Mutational analysis of a minibinder against an acyl-homoserine-lactone synthase

The starting design is a 94-residue minibinder modelled with its first two helices against an acyl-homoserine-lactone synthase from Alphaproteobacteria. All structures and mutational effects described here come from computation, not from experiment.

Target sequence: MLHIVETPIRSACTDLLDRMHELRARVFHDRLQWNVSVQDGKEIDAFDAADPLYLLSVNEETGRLEGSVRLLPTTGPNMLRDVFSVLLPTGTTVESPIIWESSRFCIEPDMAHMGEGRIHKVTTELLSGLVEVGLLAGLSHIVSVYDARMSRIFKASDCKAEVIGMPTKIGRVLTYAGLFEISEAVRDRIASKGGITTPVLSPTGVKGLLAA

Starting binder sequence: MSFEEIEEAYERRIEKMLEWFESKGNIPSDEKAEQLMRKFDRLEKLGDKERVARFIERLIDKAERKGDERLAELFREVKRRFVERYGLSERFLR

The two are predicted to dock like this:
Amino acid sequence: MLHIVETPIRSACTDLLDRMHELRARVFHDRLQWNVSVQDGKEIDAFDAADPLYLLSVNEETGRLEGSVRLLPTTGPNMLRDVFSVLLPTGTTVESPIIWESSRFCIEPDMAHMGEGRIHKVTTELLSGLVEVGLLAGLSHIVSVYDARMSRIFKASDCKAEVIGMPTKIGRVLTYAGLFEISEAVRDRIASKGGITTPVLSPTGVKGLLAA
Amino acid sequence: MSFEEIEEAYERRIEKMLEWFESKGNIPSDEKAEQLMRKFDRLEKLGDKERVARFIERLIDKAERKGDERLAELFREVKRRFVERYGLSERFLR
């Protein structure tokens, strides 16, 4: 089940957000060795202060946080605009009230608690949840900066991207910018591929998203 | 959550979109209408088409009362597109 955390309720979600920042540190710093800042076991960047929305996959039986992804409006600070603009054609921006950016897509790497089946389920849940959020917020697209590993995950989930500009090697990593269409057909395709038959967003999350 | 509460949430989002359009200064009217239509298309999925059309009419009335004729015309264009897309009675086009 996906929890939605955004500015109005962040102060009530301190423990869950701490666990998310710890998860990001385990994935992006410890496992992937990205050049990110970690303090007290938590990975936090400047965009976490830019009024983000977080989708958080929580195991209903154990209460464990198993996955997360961050959304930012493209009309404000975001990673594509402010860090990865080299991926875009010269003179091009992706800046629209109906496009949000996803970043920091990560799944719990601890195999003592995660098998391949669980990893696949949480991955599909988060991808379906991104489209559900986009539908509720009236978005046309979600844009993301991603690597070859994530490109394979998108393909396996029938989550088709329109690649913008030219994939570019940033450091050692071939990096893409992609637009992902938001529609009921796309939501249904991803959900069907993952065996999801009901909405993945919690009812409280939906109410919060509409009230923001 | 009542549909009235949903309409209020969408109105706040629409206000943020309008602030964005104003801050950019040179967004074509056709593009503004297209992006606004995305919000009303989603709202129609949450309610019914006649209720959404009346909601747009309230936004037109609000813009007119403020004396903001450019905004009123923008919402009239959005209403025209919405009525056409969802096959509503032509009485909404007055």

On binder helix 1, Met17 and Trp20 rest against target Pro97, with Trp20 also reaching Thr75 and Glu95, and Lys24 forms a salt bridge to Glu95. Binder Tyr10, Arg12 and Arg13 hydrogen-bond to the target backbone at Leu136, Ala211 and Leu209, respectively. On helix 2, Gln35 and Arg38 meet target Ile98, while Arg38, Lys39 and Arg42 follow the target segment from Leu135 to Ser140, and Lys45 pairs with target Glu184. Each variant is made from and compared with the best design so far, called the baseline. All mutations are in the binder.

(1) R13Q/W20Y ranks worse than the starting design. In the baseline, Arg13 bonds to the backbone of target Leu209 and lies against Leu210, while Trp20 covers target Thr75, Glu95 and Pro97. Both helix 1 replacements are smaller and may span these sites less well. The variant cannot be placed reliably on the target, however, so its contacts are unknown and neither mutation can be singled out.

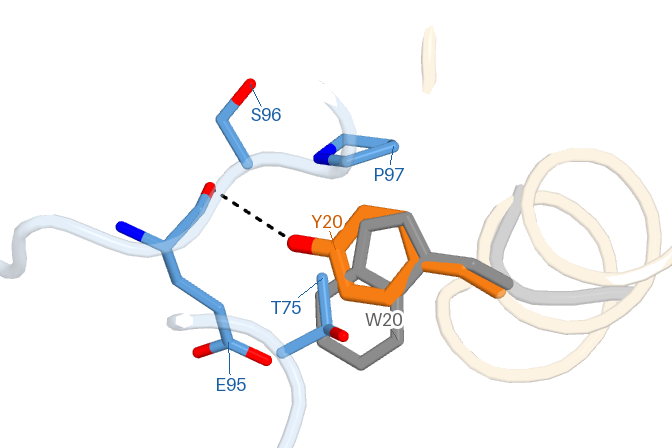
W20Y near target Thr75, Glu95 and Pro97, with the old side chain in gray, the new one in orange and target residues in blue. Only one of the repeated predictions is pictured each time, with dashes for its possible hydrogen bonds; the discussion ignores those that don't recur across predictions.

(2) R13I/R42H is expected to reduce affinity. The isoleucine side chain cannot donate the hydrogen bond that Arg13 makes to target Leu209, and histidine has less reach than Arg42, which extends from helix 2 to target Leu135 and Gly138. Either change could contribute, but the model gives no dependable binding mode in which to check. The starting design remains the baseline.

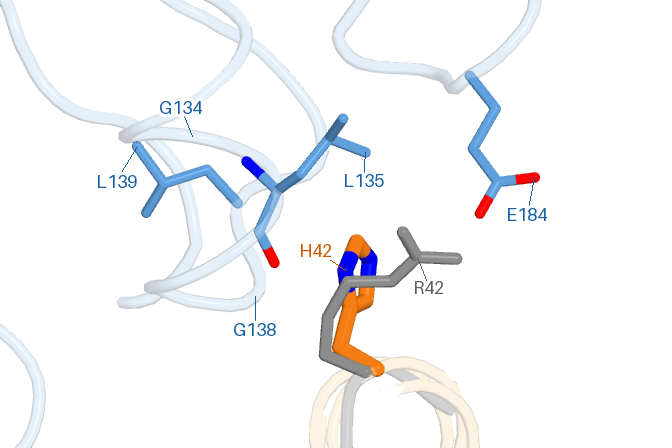
R42H beside target Leu135, Gly138 and Glu184.

(3) With Q35V/L46Q, both on helix 2, the modelled interaction gets weaker. Gln35 hydrogen-bonds to target Ser96 and leans on Ile98, whereas Leu46 only grazes target Leu136 and Leu210. Valine is short, has no polar side-chain group and is less suited to a helix, which may explain the loss. The placement of the variant is uncertain, and neither mutation is kept.

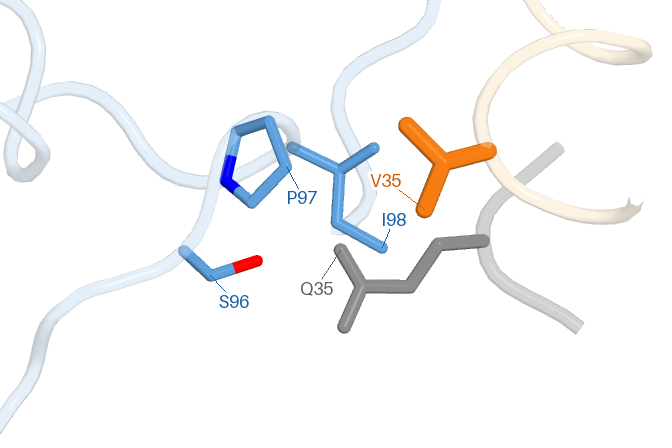
Q35V next to target Ser96, Pro97 and Ile98.

(4) E22R leaves the ranking about the same. Neither glutamate nor arginine at this helix 1 position keeps a consistent contact with the target, which probably explains why the charge reversal matters so little. A contact appears between binder Ala9 and target Ala211 without evident benefit, and the baseline is unchanged.

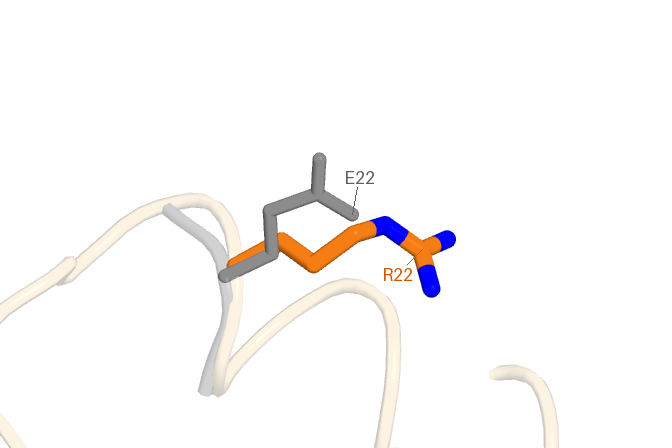
E22R, with no target residue close enough to be drawn.

(5) Q35Y/K39L is expected to enhance affinity greatly. On helix 2, Tyr35 gives up the glutamine's hydrogen bond to target Ser96 and lies against Pro97 as well as Ile98. Leu39 loses the lysine's bond to the backbone of target Ala137 and only brushes that residue. Meanwhile, binder Arg13 moves its hydrogen bond from target Leu209 to Ala137, and binder Met1 gains contact with target Val206. An aromatic ring plausibly suits the nonpolar surface of proline and isoleucine, although the effects of the two mutations are not separated. Both are carried forward.

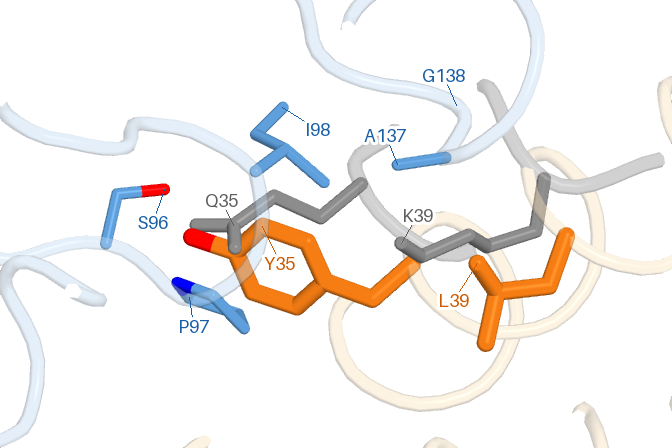
Q35Y/K39L with target Ser96, Pro97, Ile98, Ala137 and Gly138.

(6) R13W ranks far higher than the new baseline. Arg13 touches target Ala137 and bonds to its backbone, whereas Trp13 nestles against target Trp100, Leu136 and Ala137 and hydrogen-bonds to Glu6. The indole seems well matched to this site, offering a broad ring to the hydrophobic residues and an NH group to the carboxylate. Nearby on helix 1, Arg12 gains a salt bridge to target Glu6, and Lys16 a bond to the backbone of target Asp51. Contacts of binder Met1 with target Lys207 and of binder Arg38 with target Ser140 are lost. The net gain is due to this single mutation, which joins the baseline.

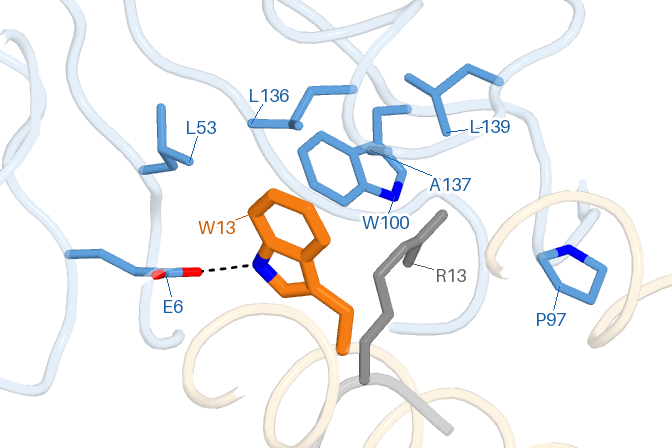
R13W among target Glu6, Trp100, Leu136 and Ala137.

(7) The modelled interaction gets stronger with Y10M/R42Q. Met10 stays against target Leu136 but lacks the tyrosine's hydrogen bond to its backbone. Gln42 retains contact with target Leu135, giving up the Leu136 contact and the Glu184 salt bridge that Arg42 makes in this baseline. Binder Met1, Ile6 and Arg38 gain contacts with target Ile4, Leu136 and Gly138, respectively. The smaller side chains may let the helices settle more snugly, outweighing the lost polar bonds, but the share of each mutation is unknown. The pair is retained.

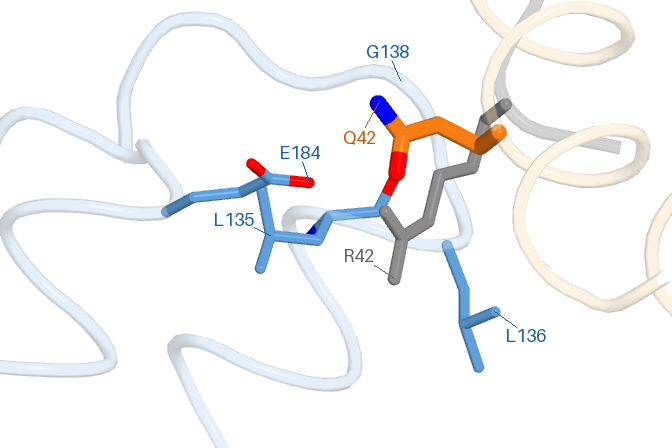
R42Q alongside target Leu135, Leu136 and Glu184.

(8) W20H/L39M ranks far worse. Trp20 now hydrogen-bonds to target Glu95 in addition to covering Thr75, Glu95 and Pro97, and Leu39 sits against target Ala137. Histidine offers a smaller, more polar ring, and methionine is more flexible than leucine, so packing could suffer at either site. No trustworthy arrangement of the complex emerges, and the variant is set aside.

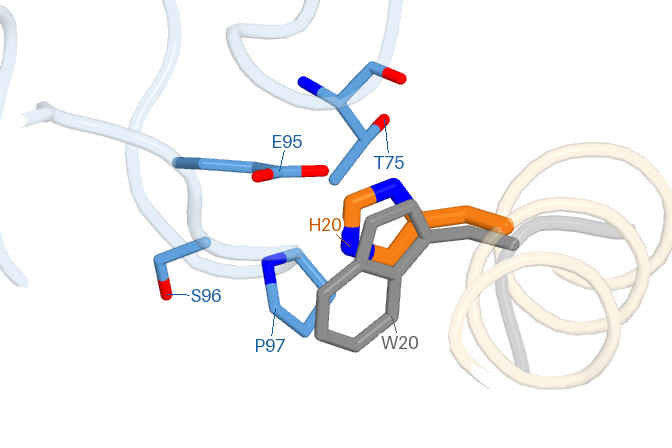
W20H laid onto the baseline pose, near target Thr75, Glu95 and Pro97.

(9) L39A/K45R is expected to reduce affinity sharply. The contact of Leu39 with target Ala137 gives way to a marginal one between Ala39 and target Gly138. Arg45 keeps the positive charge of lysine but only skims target Glu184 instead of forming a salt bridge. The binder also shifts on the target, which suggests that one or both of the replaced residues help to seat helix 2. The baseline stands.

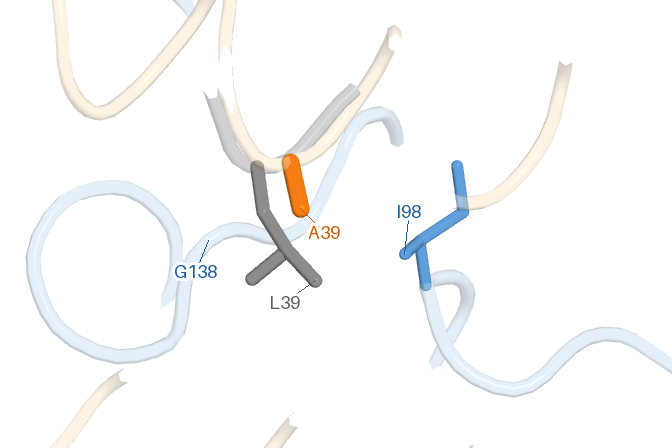
L39A near target Ile98 and Gly138, with the baseline binder laid onto the new pose.

(10) M17Q/R38L makes the modelled interaction much weaker. In the baseline, Met17 contacts target Pro97, while Arg38 lies along target Ile98 and Gly138 and hydrogen-bonds to the backbone of Gly138 and Leu139. A leucine side chain cannot make those bonds, and glutamine would bring a polar amide to the proline ring. Both explanations are inferences, since the position of the variant is unresolved. Met17 and Arg38 are kept.

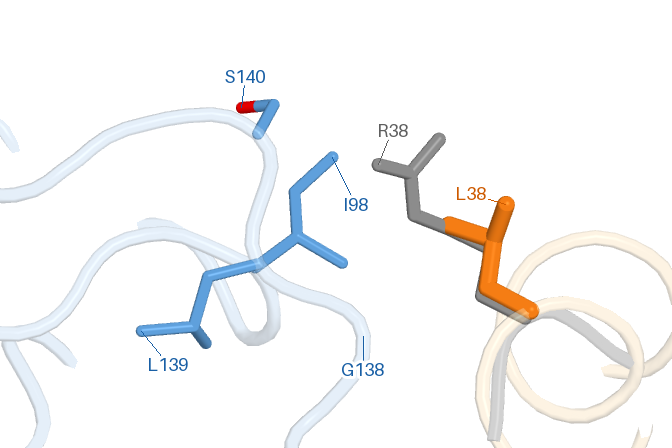
R38L laid onto the baseline pose, beside target Ile98, Gly138, Leu139 and Ser140.

(11) S2E/R12P ranks lower than the baseline. Position 2, in the binder's N-terminal loop, merely trades a glancing contact with target Leu209 for one with Pro203. Arg12 forms a salt bridge with target Glu6 and rests on Pro8, whereas Pro12 makes no lasting contact and may also disturb helix 1. The proline is therefore the likelier cause, though it is not tested alone. Neither mutation is adopted.

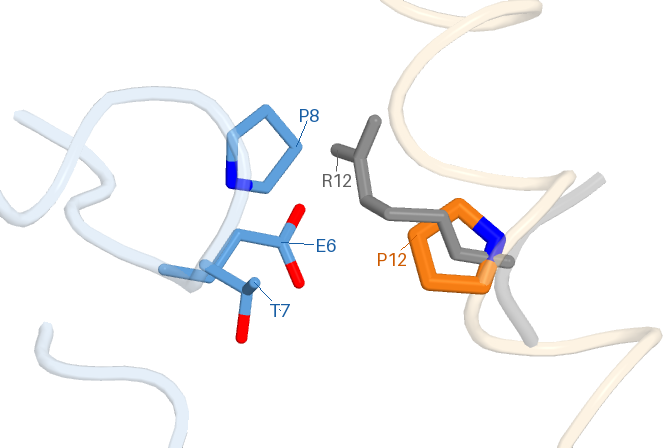
R12P with target Glu6, Thr7 and Pro8.

(12) A large reduction in affinity is predicted for M10F/E34S. Phe10 contacts target Leu136 as Met10 does, and position 34 on helix 2 has no persistent target contact in either form. The binder nevertheless moves: its Leu46 reaches target Leu136, while its Met1 and Ile6 lose target Ile4 and Leu136, respectively. Those same contacts appeared when Tyr10 was replaced in variant 7, so a rigid aromatic ring here may hinder the seating of the binder's N-terminal end. An effect of Ser34 on the helix cannot be excluded. The baseline is retained.

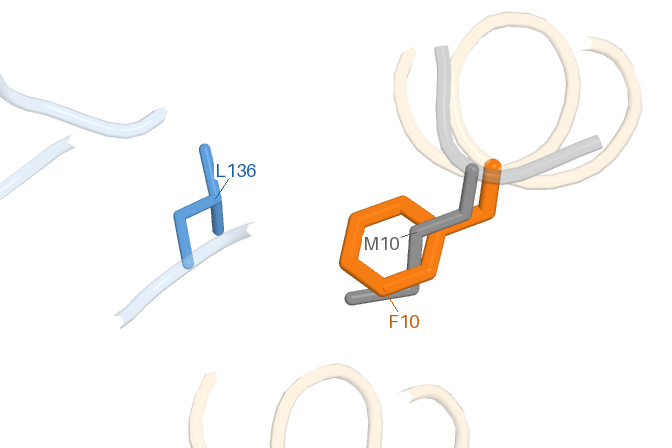
M10F against target Leu136.

(13) W20K ranks far lower. Lysine could in principle pair with target Glu95, but it lacks the flat surface that tryptophan spreads over Thr75, Glu95 and Pro97. The model no longer settles on a credible complex. This single mutation suggests that a complementary charge cannot replace the packing of the indole, and Trp20 stays.

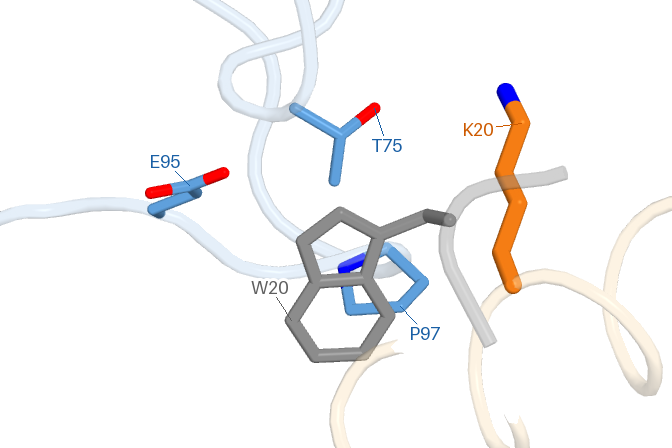
W20K near target Thr75, Glu95 and Pro97.

(14) With E5D/R12E, both on helix 1, the modelled interaction gets much weaker. In the baseline, Glu5 lies against target Lys207, and Arg12 pairs with target Glu6 and contacts Pro8. Glutamate at position 12 would replace that attraction with like charges, and aspartate shortens the reach of position 5. Repulsion is a reasonable explanation, but the geometry of the variant is too uncertain to confirm it. Both mutations are dropped.

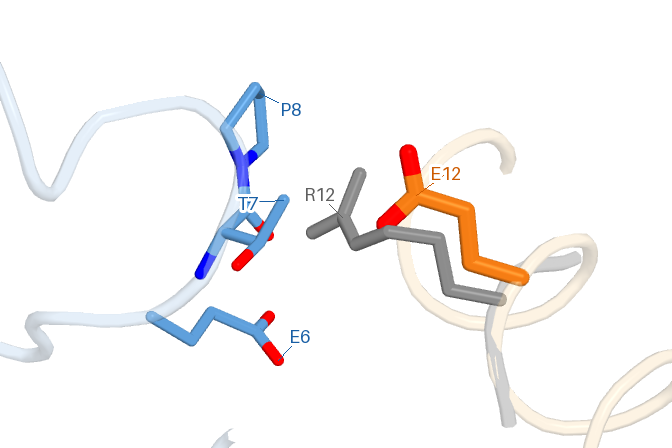
R12E laid onto the baseline pose, next to target Glu6, Thr7 and Pro8.

(15) E5L/Q42Y is expected to leave affinity essentially unchanged. Leu5 contacts target Leu209 and Leu210, in place of the glutamate's contact with Lys207. Tyr42 keeps the glutamine's contact with target Leu135, adds Leu136 and Glu184, and hydrogen-bonds to Arg187. The contacts do not explain why this broader footprint brings no gain. The baseline keeps Glu5 and Gln42.

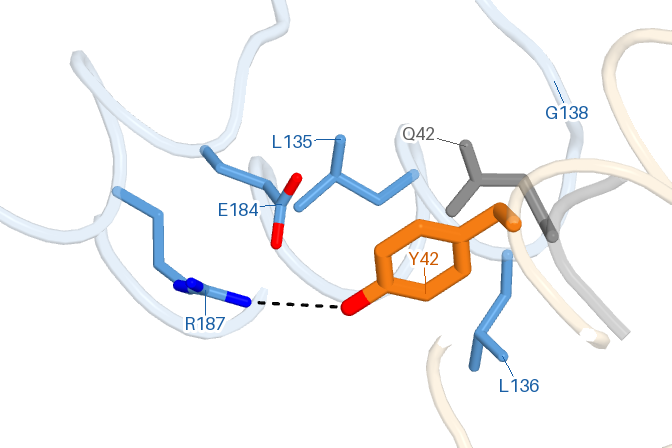
Q42Y among target Leu135, Leu136, Glu184 and Arg187.

(16) W20I ranks far worse and is not kept. Isoleucine is hydrophobic, but its side chain cannot hydrogen-bond to target Glu95 and is probably too compact to cover Thr75 and Pro97 as Trp20 does. As with tyrosine, histidine and lysine here, no reliable binding mode is found. The site appears to favor the size and shape of the indole over hydrophobicity alone.

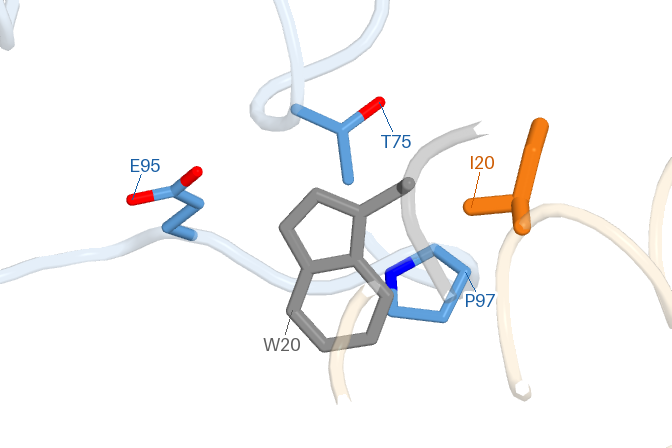
W20I beside target Thr75, Glu95 and Pro97.

The best design overall is variant 7, which carries Y10M/R13W/Q35Y/K39L/R42Q. It ranks far better than the starting design, and its interface is predicted with confidence.

Final binder sequence: MSFEEIEEAMERWIEKMLEWFESKGNIPSDEKAEYLMRLFDQLEKLGDKERVARFIERLIDKAERKGDERLAELFREVKRRFVERYGLSERFLR

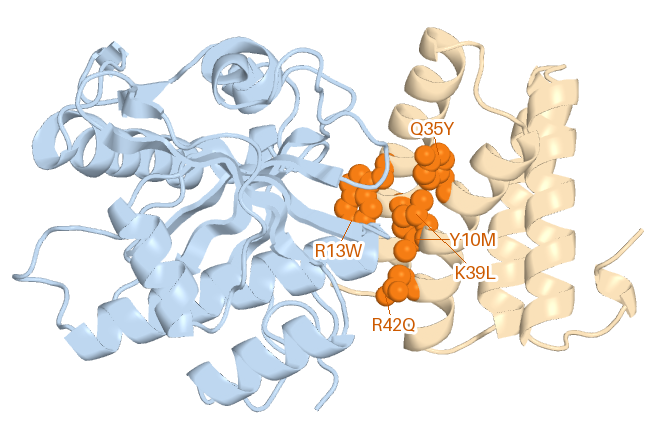
The final complex, with the target in pale blue, the binder in pale orange and side chains that differ from the start as orange spheres.

The predictions favor a binder anchored by two tryptophans on helix 1, each supported by single-mutation evidence. Trp13 fits against target Trp100, Leu136 and Ala137, Trp20 covers target Thr75 and Pro97, and each hydrogen-bonds to a target glutamate. Paired mutations point, less directly, to nonpolar packing around these anchors: binder Tyr35 on target Pro97 and Ile98, Met17 on Pro97, Leu39 on Ala137 and a flexible Met10 on Leu136. The favored polar contacts join binder Arg12 to target Glu6, Lys45 to Glu184, and Arg38 to the backbone of Gly138 and Leu139. Binder Lys16 and Lys24 also pair with target Asp51 and Glu95, but are not varied.

Binder position 22 appears tolerant, as do positions 5 and 42 when changed together to leucine and tyrosine. The predictions argue most clearly against replacing Trp20. On the weaker evidence of double mutants, they also disfavor proline or an acid at position 12, an aromatic ring at position 10, small side chains at positions 35 and 39, and loss of the hydrogen-bond donor at position 38.